The target was an addiction module toxin of the HicA family, from Pirellulaceae.

Target sequence: MGNQPQLPAREVIRKLKTFGFEKDRQKGSHVVMRNDSTGRSVTIPDHGNKPIRKGTLNSILRQSGVDPDAFWNA

Starting nanobody, numbered sequentially along its chain: QVQLVETGGGLVQAGGSLRLSCVASGGSLSRYAVGWFRQAPGKERDFVAGIEWGGGSTYYQDSVKGRFTISRDNAKNTVYLQMNSLKPEDTAVYYCKATRGSPGNPDTLIKVWGRGTLVTVSS

This is the structural model for those sequences.
């Protein structure tokens, strides 16, 4: 855990793309990303420059299957 | 560019086991998300199991959960699919697929498919 910078949706999306995720579809303010090789999908609330809340980011990482340390170093 | 070759397919009786290998050449798989897919005749190619890089998180289609195990060995540049308790409905050509964001430009994905290996499960 520790001190994590707060990230807007754009930065979370950029980092997930390095792991093979791509935008699949969008439902209003929610971006759905999918990794075709792992079969995982995650939903990211995109409210522009407003940072994603810590709990929401933790849920996104859990659903994605991406290791948190690997994510932060991306 | 990375190329993928699946091996380990064959004929097996129901209840039996097989281990498939997805062997990479021309580059390292260590930064790729890798998945196994299968295609039965006349059907679409379906996701079976996947493994991320970095932490090795795995994910399984419900119909194979508990029976199949995906794993990776980066030193051998190989991803495995251990298939236990095989059923006739598991009969298909099995393909591996590797995906990553391009180095320096992750908006562009690199996606690579293997040629497939046939698994036939008889009653």
């Amino acid at each position: 855990m520790g001190n994590q910078p707060q990230l807007p949706a754009r930065e979370v999306i950029r980092k997930l793309k390095t792991f093979g995720f791509e935008k699949d579809r969008q439902k209003g303010s929610h971006v759905v990303m999918r990794n075709d090789s792992t079969g995982r999908s995650v939903t990211i609330p995109d409210h522009g420059n407003k940072p994603i809340r810590k709990g929401t980011l933790n849920s996104i990482l859990r659903q994605s299957g991406v290791d948190p340390d690997a994510f932060w170093n991306a | 560019q990375v190329q993928l070759v699946e091996t380990g397919g064959g004929l097996v009786q129901a209840g039996g086991s097989l281990r498939l290998s997805c062997v990479a050449s021309g580059g390292s798989l260590s930064r790729y998300a890798v998945g196994w897919f299968r295609q039965a005749p006349g059907k679409e190619r379906d996701f079976v199991a996947g493994i991320e890089w970095g932490g090795g998180s795995t994910y399984y289609q419900d119909s194979v959960k508990g029976r199949f195990t995906i794993s990776r060995d980066n030193a051998k540049n190989t991803v495995y699919l251990q298939m236990n308790s095989l059923k006739p409905e598991d009969t298909a050509v099995y393909y591996c697929k590797a995906t990553r964001g391009s180095p320096g430009n992750p908006d562009t994905l690199i996606k690579v498919w293997g040629r497939g290996t046939l698994v036939t499960v008889s009653s």

Nothing was tested at the bench; all structures and effects on binding were model predictions.

The first candidate combined Gly54His in CDR2 with Arg100Gln in CDR3. Gly54 had grazed target Asp67 and Ala70, and Arg100 target Thr18 and Gly20. The pair ranked far lower than the starting design and was dropped. No reliable binding pose emerged, which such faint contacts did not explain.

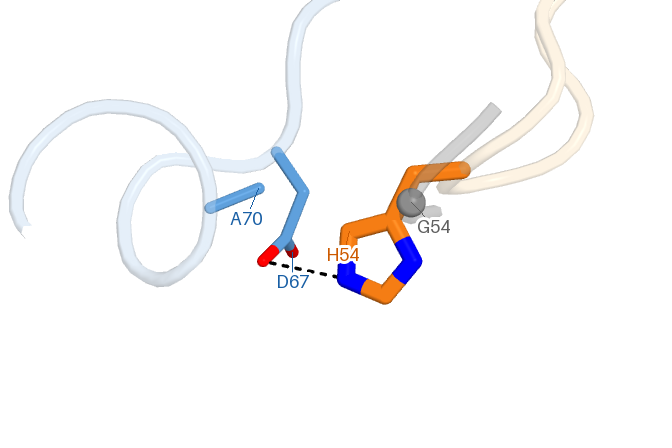
Gly54His near target Asp67 and Ala70, with the old side chain gray, the new one orange and target residues blue. Only one of the repeated predictions is pictured each time, with dashes for its possible hydrogen bonds; the text counts only contacts that most of the models share.

Glu52His in CDR2 came with Gly101Trp in CDR3. Glu52 had hydrogen-bonded to target Asn35 and rested against Thr38, while Gly101 made a backbone-to-backbone hydrogen bond with target Thr18. These substitutions were predicted to be very damaging, and the nanobody could not be placed with confidence. A bulky indole may not have fitted where the main chains met, though His52 could also have contributed.

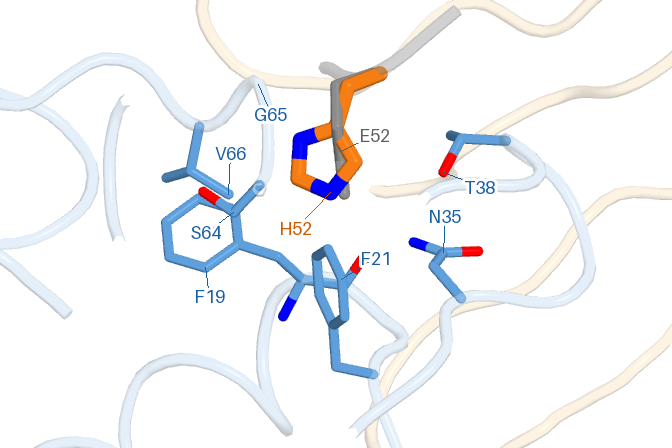
Glu52His overlaid on the earlier pose, with target Phe19, Phe21, Asn35, Thr38 and Ser64 to Val66.

Next, Ile51Val shortened a CDR2 residue that only brushed target Thr38, and Gly101Arg added a side chain at the backbone link to target Thr18. The candidate ranked far lower, with no dependable pose. Crowding at binder position 101 was again plausible, and arginine would have brought positive charge toward target Lys17.

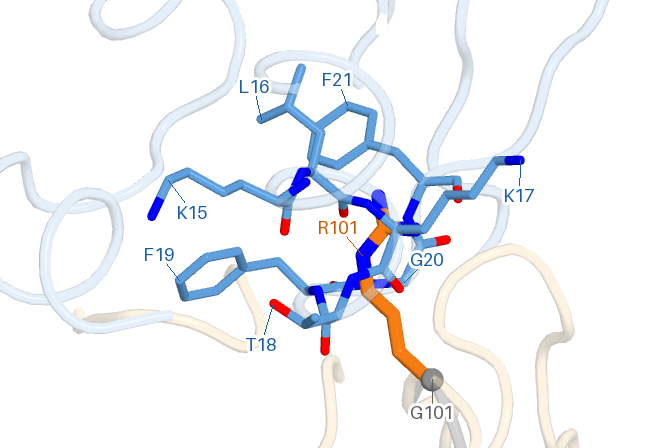
Gly101Arg superposed on the earlier pose, beside target Lys15 to Phe21.

Ile51His, at the same light contact with target Thr38, was paired with Pro106Tyr in CDR3, where proline had lain against target Lys17 and Thr18. This was expected to hurt badly, so the starting design stayed. The binding mode became uncertain, perhaps because the loop needed proline's compact, rigid ring.

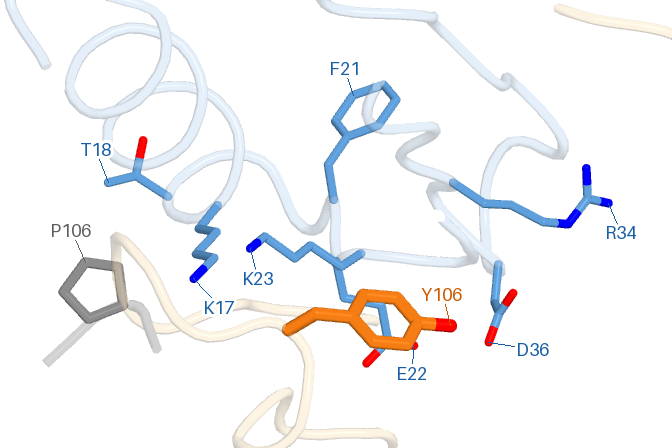
Pro106Tyr on the earlier pose, with target Lys17, Thr18, Phe21, Glu22, Lys23, Arg34 and Asp36.

Ser28Thr changed a CDR1 residue without steady target contact, while Glu52Met replaced the glutamate that engaged target Asn35 and Thr38. The candidate ranked far higher and became the working design. Thr28 remained uninvolved, but Met52 nestled against target Phe21, Gly65 and Val66. A flexible, nonpolar side chain probably suited this hydrophobic patch better than a carboxylate, although it was not tried alone. Elsewhere, the backbone of binder Ala33 gained a hydrogen bond to target Ser37, and binder Tyr59 met target Thr38. Binder Phe47 and Tyr59 left target Gly39, and binder Thr58 lost its backbone bond to target Arg40.

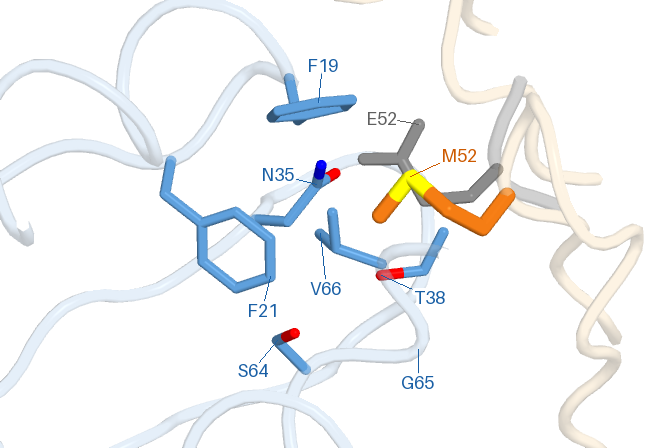
Glu52Met among target Phe19, Phe21, Asn35, Thr38 and Ser64 to Val66.

Tyr59Trp in CDR2 was then made with Leu109Ile in CDR3. Tyr59 had leaned on target Thr38 and Arg40 and hydrogen-bonded to the Gly65 backbone; Leu109 had sat against target Gly20 and Glu22. The pair was predicted to stabilize the complex, and both were carried into the working design. Trp59 gave up the hydrogen bond but spread across target Thr38, Arg40, Ser64 and Gly65. Since Ile109 kept leucine's partners, the broader ring was the likelier source of the gain. Binder Met52 also reached target Phe19, and binder Thr99 left target Gly20, settling against Ser37 and hydrogen-bonding to Asn35.

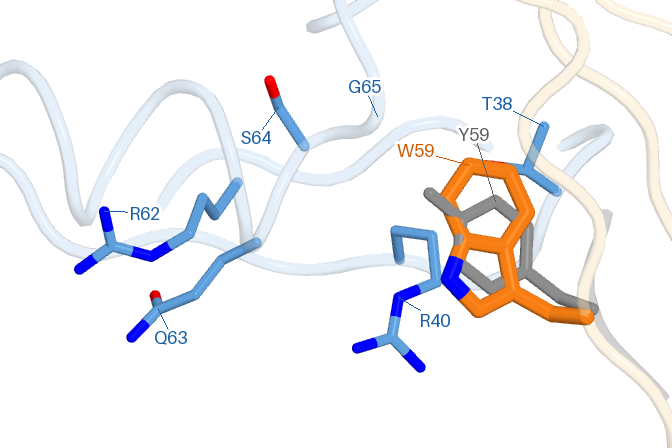
Tyr59Trp beside target Thr38, Arg40 and Arg62 to Gly65.

Gly54Asp and Arg100Gln altered peripheral residues: Gly54 skimmed target Asp67, and Arg100 the target stretch from Lys17 to Gly20. Against the working design, the result ranked far lower. Asp54 lay close to target Asp67, suggesting repulsion between like charges, while Gln100 made only faint contact. Binder Met52 lost target Phe19, and binder Pro106 lost target Thr18. Gln100 had also been in the first candidate, so losing arginine may have mattered too.

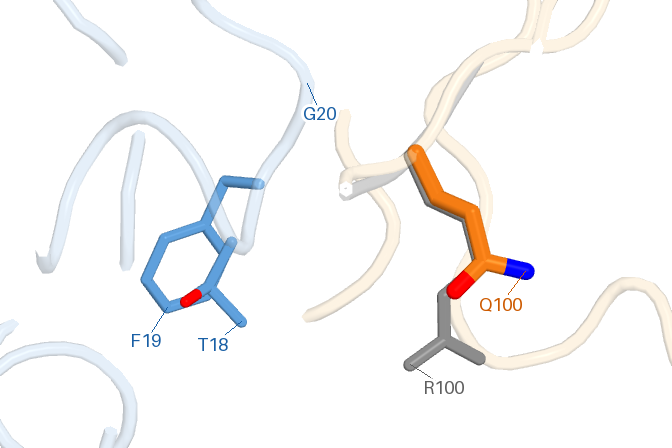
Arg100Gln next to target Thr18, Phe19 and Gly20.

Another candidate joined Gly50Gln in CDR2 to Lys111Asn in CDR3. Gly50 had lightly touched target Ser37 and Thr38, whereas Lys111 formed salt bridges with target Glu22 and Asp36. The combination was predicted to be very harmful and gave no trustworthy pose. Neutral asparagine could not supply the charge pairing, and glutamine may have crowded the target loop.

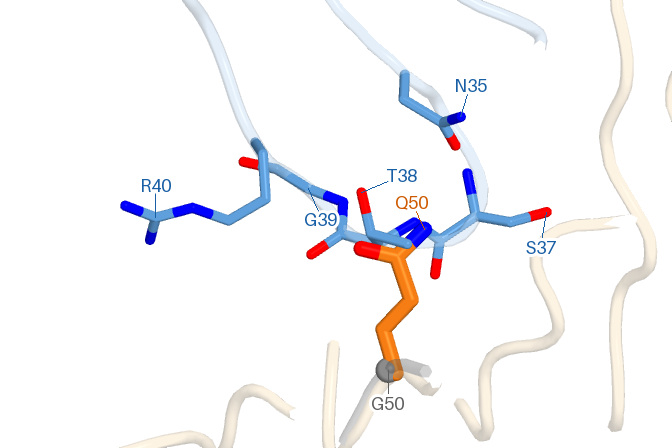
Gly50Gln overlaid on the earlier pose, with target Asn35 and Ser37 to Arg40.

Met52Phe replaced the side chain lying against target Phe19, Phe21, Gly65 and Val66. Alongside it, Lys97Thr changed a CDR3 lysine with a salt bridge to target Asp36 and a backbone hydrogen bond to Ser37. Together they were predicted to destabilize the complex severely, leaving its arrangement unresolved. Losing the charge was one likely cause; a stiff ring fitting less well than methionine was another.

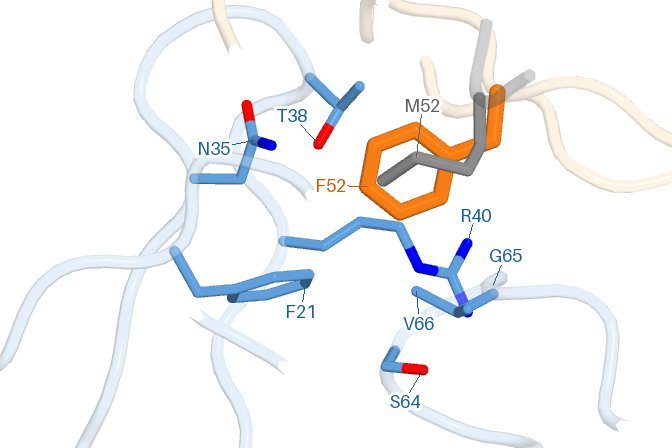
Met52Phe with target Phe21, Asn35, Thr38, Arg40 and Ser64 to Val66.

Ser57Gly and Trp59Tyr both fell in CDR2. Ser57 had touched target Gly65 and hydrogen-bonded to its backbone, and Trp59 had covered target Thr38, Arg40, Ser64 and Gly65. This candidate ranked lower. Gly57 and Tyr59 each hydrogen-bonded to the target Gly65 backbone, but the smaller ring lay against only Arg40 and Gly65, and binder Trp53 lost contact with target Ala70. Broad coverage seemed more valuable here than an added hydrogen bond, though the glycine may also have loosened the loop.

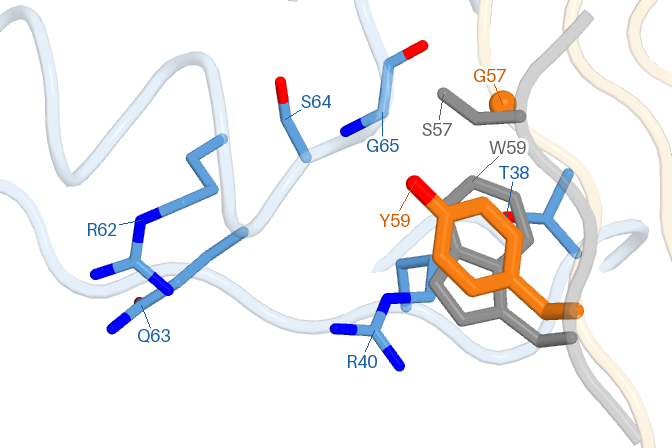
Trp59Tyr and Ser57Gly with target Thr38, Arg40 and Arg62 to Gly65.

Ile51Tyr enlarged the residue at the edge of target Thr38, and Lys97Trp replaced the lysine bound to target Asp36 and Ser37. The pair was expected to hurt greatly, and no convincing pose was found. Like threonine before it, tryptophan offered the target aspartate no countercharge, which may have been the shared problem.

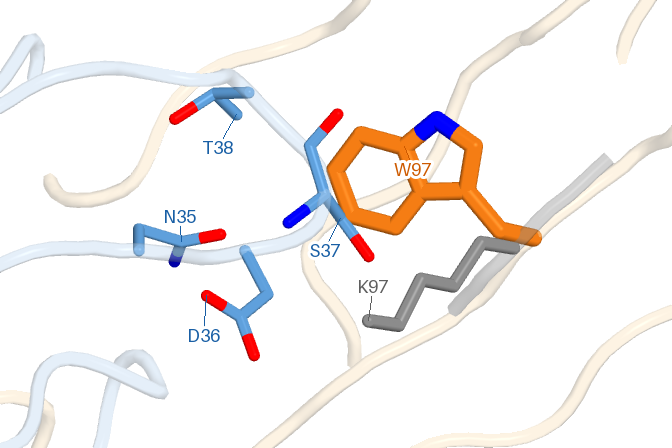
Lys97Trp superposed on the earlier pose, beside target Asn35 to Thr38.

Within CDR3, Thr99Ile accompanied Pro106Phe. Thr99 had hydrogen-bonded to target Asn35 and Ser37, also holding Ser37 through its backbone, and Pro106 had rested on target Lys17 and Thr18. The candidate ranked far lower, without a settled binding mode. Isoleucine lacked the hydroxyl for the side-chain bonds, and phenylalanine, like tyrosine, may have disturbed the loop.

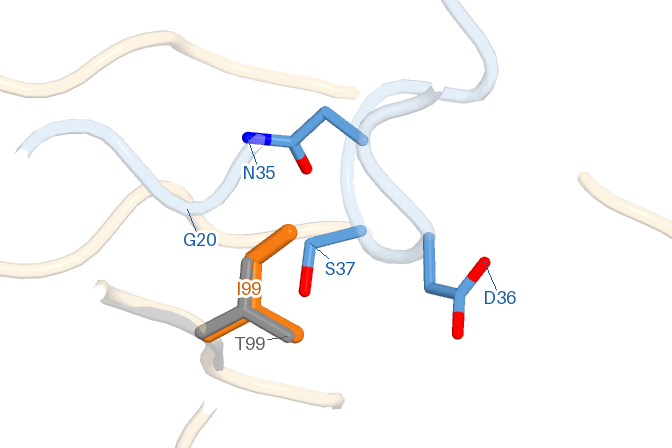
Thr99Ile on the earlier pose, with target Gly20 and Asn35 to Ser37.

Ile51Met and Ser57Glu came next, changing the slight contact with target Thr38 and the hydrogen bond to the target Gly65 backbone, respectively. They were predicted to be harmful. Met51 still only grazed target Thr38, while Glu57 touched target Gly65 without bonding to it. The missing bond plausibly accounted for the decline, as a carboxylate cannot donate one the way serine can.

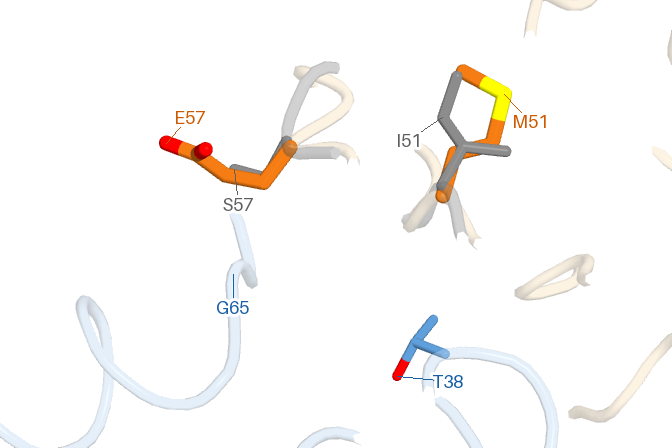
Ser57Glu and Ile51Met near target Thr38 and Gly65.

Ile109Leu restored the original residue against target Gly20 and Glu22, and Lys111Tyr replaced the lysine bridging target Glu22 and Asp36. The prediction was for a strongly destabilized complex, with no reliable pose. Leucine had been compatible with earlier designs, so the lost salt bridges were the stronger suspect.

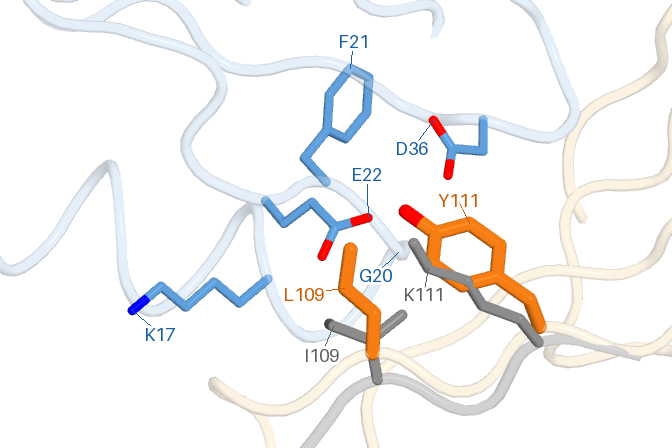
Ile109Leu and Lys111Tyr overlaid on the earlier pose, with target Lys17, Gly20 to Glu22 and Asp36.

Ala98Thr and Gly101Asn were combined in CDR3. Ala98 had brushed target Ser37, and Gly101 had made main-chain hydrogen bonds with target Lys17 and Thr18. This candidate ranked far lower. Thr98 stayed marginal, and Asn101 lost the bonds, only skimming those residues. Binder Thr99 regained target Gly20 but lost its bond to Asn35; binder Ala33 lost target Ser37, and binder Met52 lost target Phe19. Together with the tryptophan and arginine variants, this suggested that the close backbone approach required glycine.

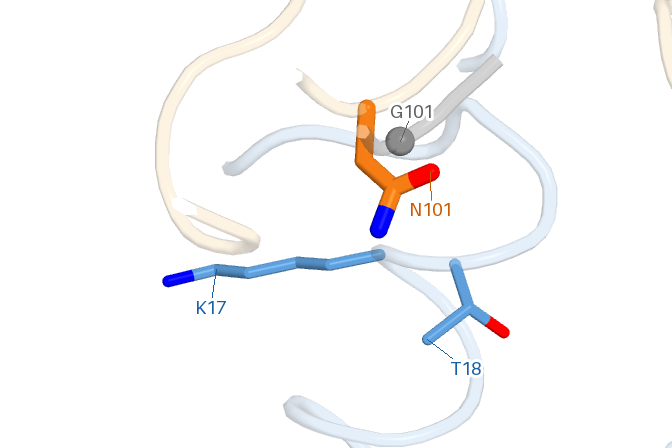
Gly101Asn beside target Lys17 and Thr18.

Ala98Ser, at the faint contact with target Ser37, was tried with Lys111Ala, at the salt bridges to target Glu22 and Asp36. The pair was predicted to be highly damaging, and the nanobody's placement was uncertain. Small, polar and aromatic replacements for Lys111 had all fared poorly, pointing to a need for its charge, although each came with a second substitution.

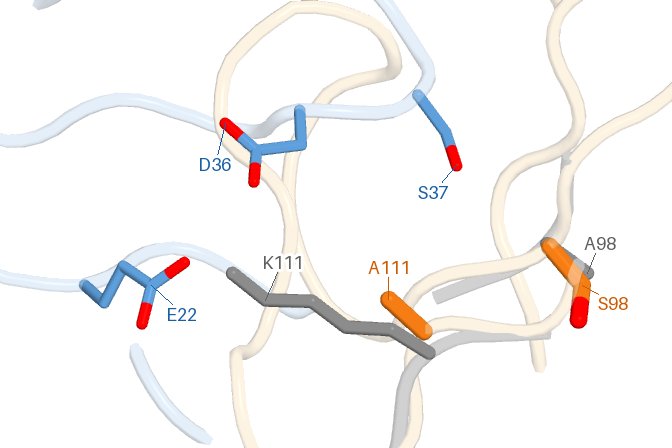
Lys111Ala and Ala98Ser on the earlier pose, with target Glu22, Asp36 and Ser37.

The best design overall carried Ser28Thr, Glu52Met, Tyr59Trp and Leu109Ile. It ranked far higher than the start and had a confidently predicted interface.

Final sequence: QVQLVETGGGLVQAGGSLRLSCVASGGTLSRYAVGWFRQAPGKERDFVAGIMWGGGSTWYQDSVKGRFTISRDNAKNTVYLQMNSLKPEDTAVYYCKATRGSPGNPDTIIKVWGRGTLVTVSS

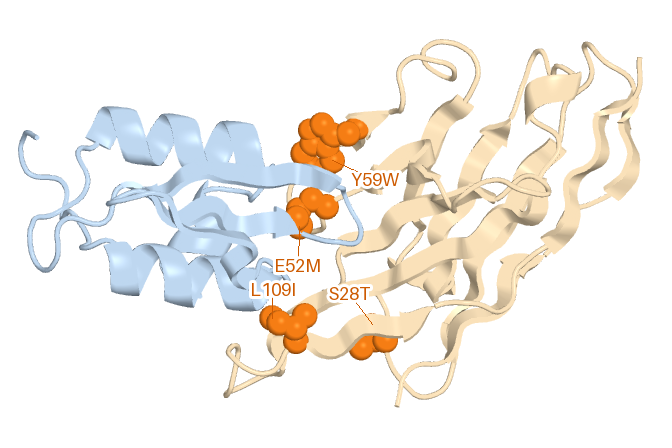
The whole final complex, with the target pale blue, the binder pale orange and side chains differing from the start as orange spheres.

For this target, the predictions favored nonpolar coverage from CDR2: a flexible Met52 against target Phe19, Phe21, Gly65 and Val66, Trp53 on target Phe19 and Ala70, and a broad Trp59 over target Thr38, Arg40, Ser64 and Gly65. A small hydrogen-bond donor, binder Ser57, suited the target Gly65 backbone. In CDR3 they favored positive charge from Lys97 and Lys111 toward target Asp36 and Glu22, the Thr99 hydroxyl toward target Asn35 and Ser37, and Gly101 and Pro106 against target Lys17 and Thr18. Binder Asp107 paired with target Lys17, and framework Phe37 and Phe47 supported target Ser37 and Thr38, though these were never varied.

The predictions argued against neutralizing either lysine, adding a side chain at binder position 101, putting an aromatic ring at 106, or placing an acid near target Asp67. Because substitutions always came in pairs, these preferences for individual positions remained inferences.